# Changing a nanobody against a Flavobacteriaceae histidine kinase

Target, a histidine kinase or one domain of it: MEHVVDLAYLNDISGGNELVRNKFLQVVKVEFPQEKAAYFDLMKSKKNKEAAELVHKIKNKFGILGLNNGYQIAVDYEEGLKVEDYSLKTNFETVLTVVSNYIQKI

Starting nanobody: QVQLQESGGGLVQAGGSLRLSCAASGRTSIILAMGWFRQAPGKEREFVATIIWYSGKTYYTDSVKGRFTISRDNAKNTVYLQMNSLKPDDTAVYYCAALLLPTSGPSDPRDYDYWGQGTQVTVSS

The predicted pose of the binder on its target:
């Protein structure tokens, strides 16, 4: 499944103002690496409920970056973690890599 | 760092109207959106409406579409909720909330950073 960043939603909530849009992208660039690192730490400690809270925060970033398929994976994965269902773990972590690669370029 | 103060609640007969206000103070330049949630006795807090500060775009829960209107006054850092055609089911404490960071949508209370104290709206039959 392909995951391609699309800024249409972020542009819309920024009112078409490029400076405002770039301010929000900078927030993503600062916050996402910390959320990603925290997610992996929590998964290593098998703290599934706390990891689901990080997945919730991370999926918001998928959504604002227009990663709609990745967003839906994260919705399902968040619920799965609450019942120890890891079937979407690899799919979710693939989207983390897409975001990591994107924010390094901006 | 942001304070929210609701006003305008009260008792009204079914079919009537009320206008809620929420004034923001403090470091208001960081607000992305402001909105309203409501909580009836024995129920969870539910999304009512939100307005995006930079675009003016509005979002409503389905049960209030066509009856409620959210608006803003940028100069006063205030949002309003005009509630028309009120029904007894609209009876609740209404909370103003502020969203500081982008999210995929404005309807999840977990994403809002600041909350007011609430104002009671009671709609009698």
């Amino acid at each position: 499944m392909e995951h391609v960043v699309d800024l249409a939603y972020l542009n819309d909530i920024s009112g078409g103002n490029e400076l405002v849009r770039n301010k929000f992208l900078q927030v993503v660039k600062v916050e996402f690496p910390q959320e990603k690192a925290a997610y992996f730490d929590l998964m290593k400690s098998k703290k599934n409920k706390e990891a689901a809270e990080l997945v919730h925060k991370i999926k918001n970033k998928f959504g604002i970056l227009g990663l709609n398929n990745g967003y839906q994976i994260a919705v399902d994965y968040e619920e799965g973690l609450k019942v120890e269902d890891y079937s979407l773990k690899t799919n979710f972590e693939t989207v983390l890599t897409v975001v990591s690669n994107y924010i390094q370029k901006i | 760092q942001v304070q929210l103060q609701e006003s305008g609640g009260g008792l009204v007969q079914a079919g009537g109207s009320l206008r809620l206000s929420c004034a923001a103070s403090g470091r208001t330049s960081i607000i992305l959106a402001m909105g309203w949630f409501r909580q009836a006795p024995g129920k969870e807090r539910e999304f009512v409406a939100t307005i995006i500060w930079y675009s003016g775009k509005t979002y409503y829960t389905d049960s209030v579409k066509g009856r409620f209107t959210i608006s803003r006054d940028n100069a006063k850092n205030t949002v309003y909720l005009q509630m028309n055609s009120l029904k007894p089911d609209d009876t609740a404490v209404y909370y103003c909330a502020a969203l500081l960071l982008p999210t995929s949508g404005p309807s999840d209370p977990r994403d809002y950073d600041y909350w007011g104290q609430g104002t009671q709206v009671t709609v009698s039959s």

The site is mostly helical. Binder CDR1 and CDR2 cover a largely nonpolar patch around target I13, V20 and F24. CDR3 runs from that patch past target Y9, N60 and Y71 to H56 and E78. Numbering is sequential along each chain, with no antibody scheme.

All structures and outcomes here are computed, and none has been tested by experiment. Each trial changes the parent, the best design so far.

## Trial 1

The predicted effect of L101R is stronger binding. The CDR3 leucine only grazes target V27 and E31, whereas arginine forms a salt bridge with E31. That charge pairing probably outweighs the loss of packing against target S14 and L10 elsewhere. This variant becomes the parent.

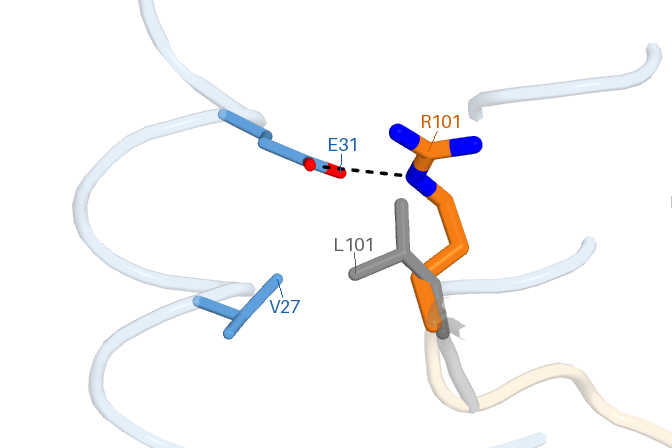
L101R beside target V27 and E31, with the old side chain gray, the new one orange and target residues blue. Throughout, dashed lines are the polar contacts of just the one model drawn; the discussion ignores those that don't recur across predictions.

## Trial 2

L32D+P102G+G105F+D111N is predicted to bind far less tightly than the parent. No reliable pose emerges. In the parent, binder L32 and P102 lie against target F24, and D111 hydrogen-bonds to target H56 and N60. Disturbing both regions may be too much, but no single change can be blamed.

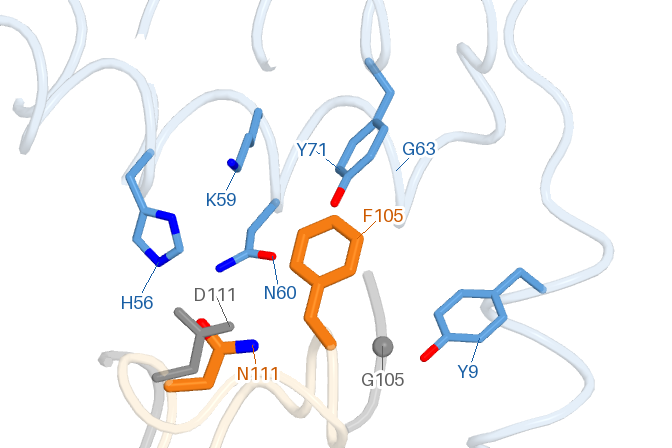
G105F and D111N laid onto the parent's pose, near target Y9, H56, N60 and Y71.

## Trial 3

For R110N, predicted binding is greatly diminished, and the complex has no dependable pose. The CDR3 arginine rests against target H56, hydrogen-bonds to it and forms a salt bridge with target E78. Short, neutral asparagine presumably cannot replace these interactions.

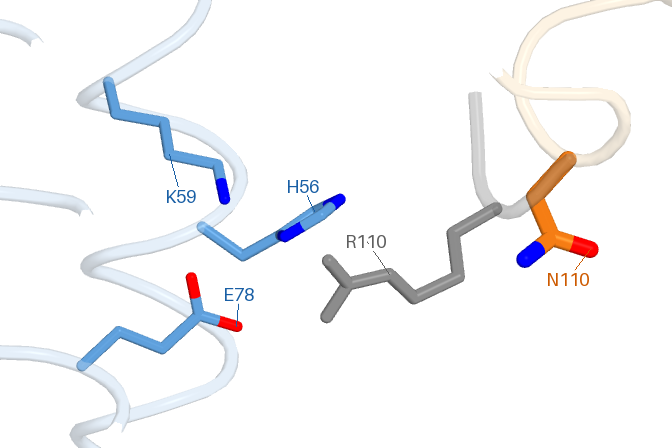
R110N with target H56, K59 and E78.

## Trial 4

S55W is expected to leave binding neither stronger nor weaker. The CDR2 serine skims the target, while tryptophan covers target I13, S14 and G15 and hydrogen-bonds to the I13 backbone. The added contacts bring no clear gain, so the parent stays.

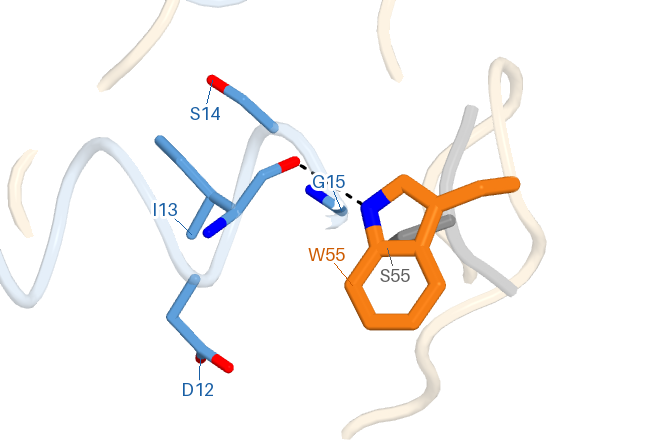
S55W with target D12, I13, S14 and G15.

## Trial 5

S55Y+P102I+S104H+G105R is predicted to bind much more weakly than the parent. Its placement is too uncertain to read contacts. Three changes enlarge side chains at the CDR3 tip, where P102 meets target F24 and I64, and S104 meets target N60, G63 and Y71. Crowding is one possible cause.

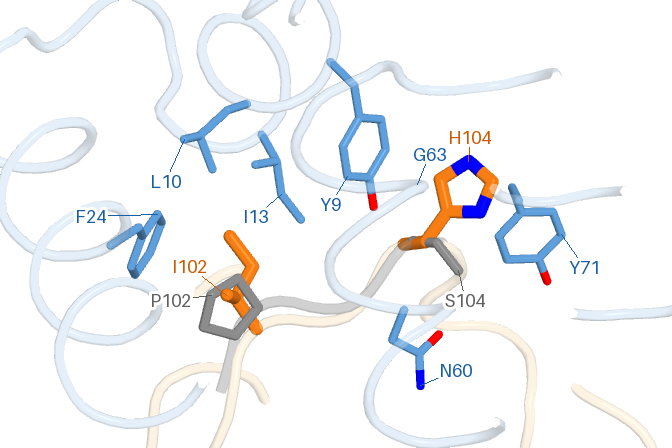
S104H and P102I near target Y9, F24, N60 and Y71.

## Trial 6

With Y54E+S55A+T103W+S104Q, modelled binding is diminished. Binder W103 loses the threonine's backbone hydrogen bond to target Y9 and its packing against N60. Binder Q104 loses the serine's bonds to N60, and position 54 trades target F24 for V20. Tryptophan may be too bulky here, though its effect is not isolated.

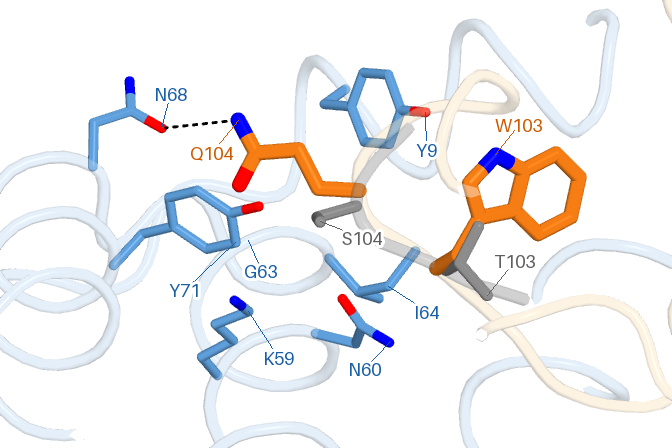
S104Q and T103W near target Y9, N60, G63 and Y71.

## Trial 7

The computed effect of R101H is essentially unchanged binding. Histidine replaces the salt bridge to target E31 with a hydrogen bond and close packing, suggesting that either polar partner can serve. The parent keeps R101.

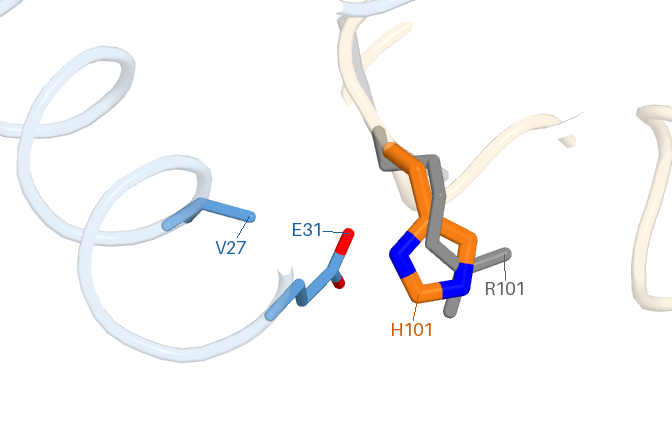
R101H with target V27 and E31.

## Trial 8

Y54F+R101H+S104G+R110Y is expected to bind less tightly than the parent. Binder Y110 still touches target H56 but loses the hydrogen bond and the E78 salt bridge. Binder G104 keeps only a backbone bond to target N60, F54 shifts from target F24 to G15, and H101 now has no lasting contact. Any of these could contribute.

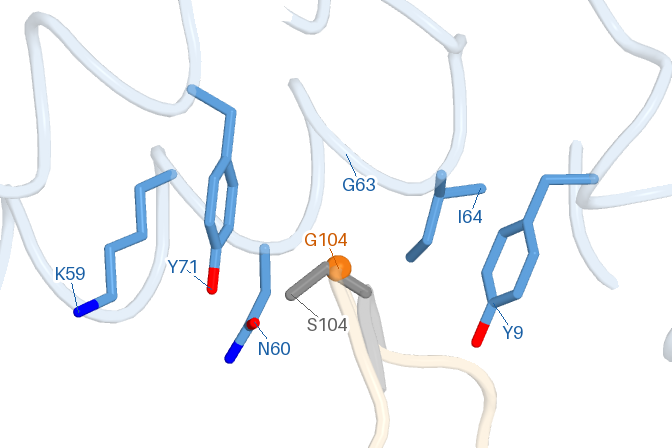
S104G near target Y9, N60, G63 and Y71.

## Trial 9

For D111Q, predicted binding is diminished. The CDR3 aspartate hydrogen-bonds to both target H56 and N60, but glutamine keeps only the H56 bond. Binder P102 and T103 gain bonds to N60 without rescuing the result. The short carboxylate seems better suited to bridging the pair.

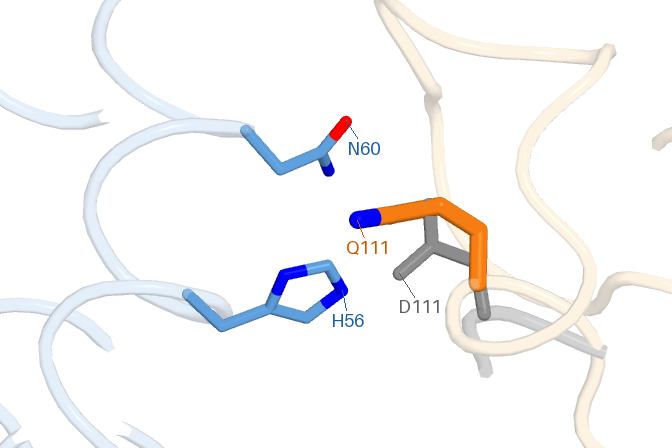
D111Q with target H56 and N60.

## Trial 10

The expected effect of S55L+T103F is weaker binding. Binder L55 reaches target G15. Binder F103 keeps its backbone bond to target Y9 but no longer rests against N60, and binder S104 loses its backbone bond to N60. As in trial 6, an aromatic at 103 may fit poorly.

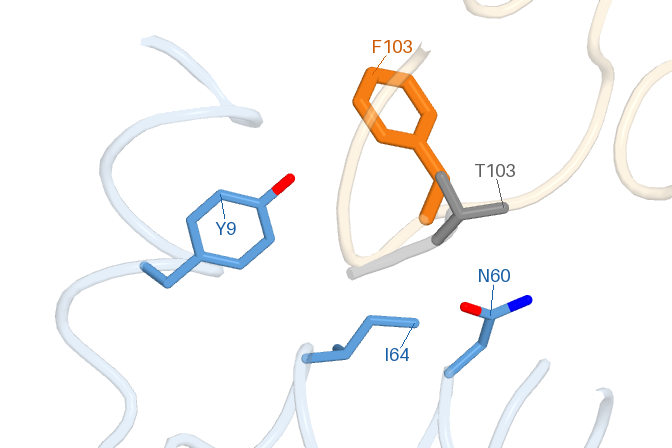
T103F with target Y9, N60 and I64.

## Trial 11

S55I+S104N is predicted to bind more tightly than the parent. Binder I55 settles against target S14 and V20, which serine does not. Binder N104 keeps the backbone bond to target N60 and packing against G63 and Y71, but gives up the other hydrogen bonds. Neighboring residues gain contact with target K23, V27 and E31, so broader packing may explain the result. Both changes are carried forward.

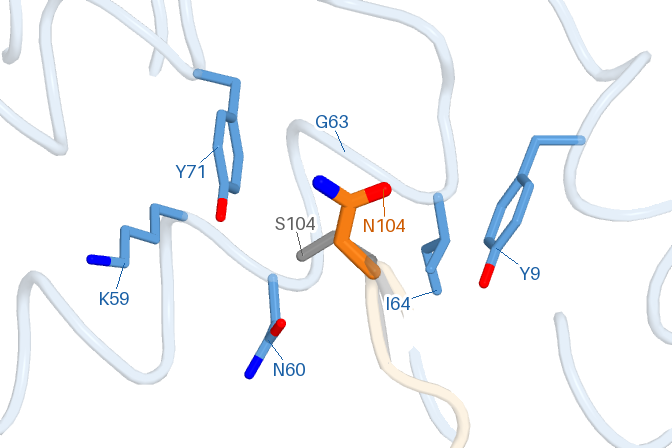
S104N near target Y9, N60, G63 and Y71.

## Trial 12

With L32F alone, computed binding is diminished. Both CDR1 side chains lie against target F24, so the ring adds no new partner, while binder P102 loses target V27. These small differences do not clearly explain the drop. The parent stays.

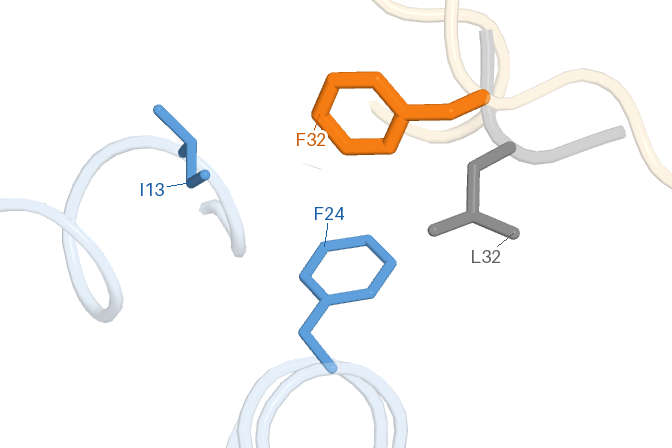
L32F with target I13 and F24.

## Trial 13

The predicted effect of L32F+Y54V+T103V+N104L is stronger binding. Binder F32 now reaches target I13 as well as F24, and V54 moves from target K23 to S14. Binder V103 keeps the threonine's contacts, so that hydroxyl appears dispensable. Binder L104 switches its backbone bond from target N60 to Y9 and nestles against Y9, G63 and Y71.

Binder I30, I55 and P102 also gain nonpolar partners, although I55 leaves target S14 and V20 and the salt bridge from binder K57 to target D12 is lost. Better hydrophobic fit is a plausible explanation, with the credit shared. All four changes enter the parent.

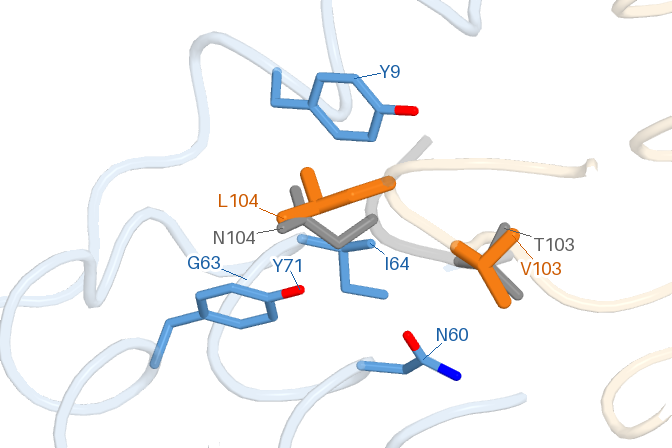
N104L and T103V with target Y9, N60, G63, I64 and Y71.

## Trial 14

V54F+I55L+L100D+D108N is expected to bind less tightly than the parent. Binder F54 adds target V20, L55 keeps target I13, and positions 100 and 108 remain peripheral. Binder R110 even gains a salt bridge to target E53. The contacts do not explain this loss.

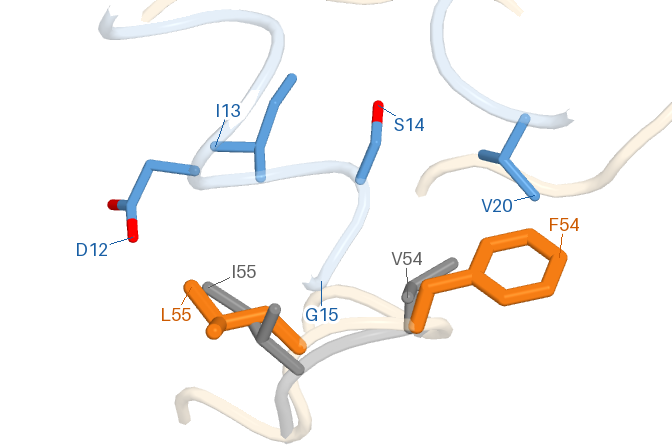
V54F and I55L near target I13, S14 and V20.

## Trial 15

For V54R+I55S+V103P+L104S, predicted binding is sharply diminished, with no trustworthy pose. The changes remove nonpolar side chains facing target I13, S14, Y9 and Y71. Proline also lacks a backbone NH, which could disrupt the bond from binder 103 to target Y9.

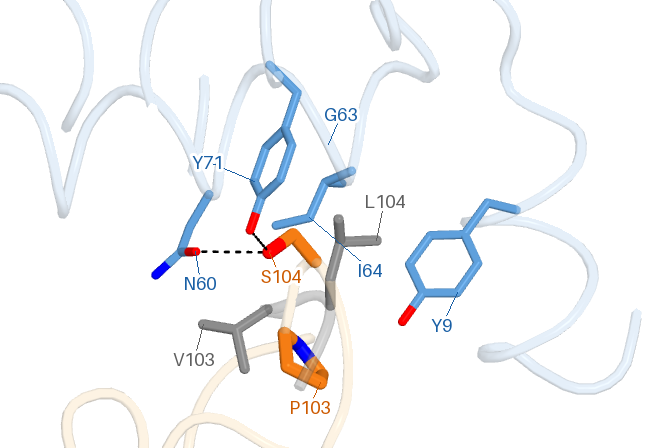
L104S and V103P near target Y9, N60, G63 and Y71.

## Trial 16

I55V+V103I+L104A+D111E is predicted to make binding much weaker. Binder I103 keeps the valine's contacts, but A104 no longer packs against target Y9 or Y71, and V55 trades target I13 for S14. Binder E111 loses both hydrogen bonds to target H56 and N60 despite keeping the charge. Length may matter at 111, though the other changes could share the blame.

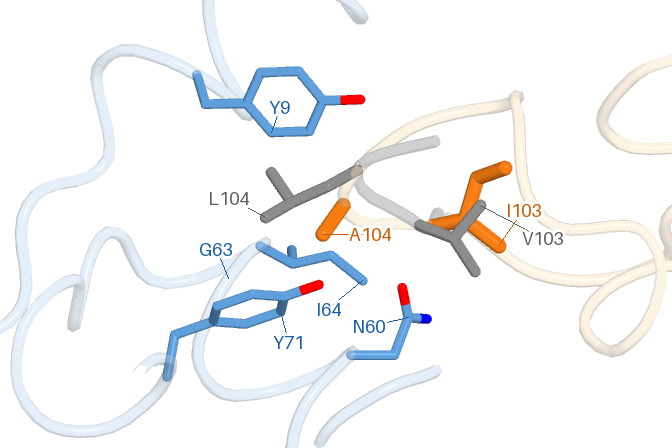
L104A and V103I near target Y9, N60, G63 and Y71.

## The resulting design

The best design comes from trial 13 and carries L32F+Y54V+S55I+L101R+T103V+S104L. Its interface is modelled with confidence, and its predicted binding is far better than that of the starting nanobody.

Final sequence: QVQLQESGGGLVQAGGSLRLSCAASGRTSIIFAMGWFRQAPGKEREFVATIIWVIGKTYYTDSVKGRFTISRDNAKNTVYLQMNSLKPDDTAVYYCAALLRPVLGPSDPRDYDYWGQGTQVTVSS

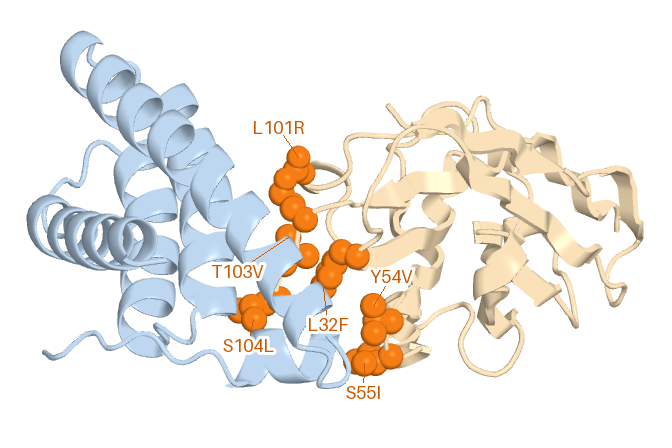
The whole final complex, with the target pale blue, the binder pale orange and side chains that differ from the start as orange spheres.

## What this target wants

The predictions favor a hydrophobic core with polar anchors beside it. Binder I30, F32, I55 and P102 cover target L10, I13, V20, F24 and I64, with V54 against S14. F32 appears in an improved design only alongside other changes. At the CDR3 tip, compact V103 and nonpolar L104 both bond through their backbone to target Y9, and L104 also covers target G63 and Y71.

Single changes give the clearest support for the anchors: arginine or histidine at binder 101 for target E31, arginine at 110 for target H56 and E78, and aspartate at 111 for target H56 and N60.

The predictions argue against replacing R110 or D111. Less directly, since these come only in combinations, they disfavor replacing P102, putting an aromatic or proline at 103, and shrinking L104. Extra contacts alone, as with tryptophan at 55, do not guarantee a predicted gain.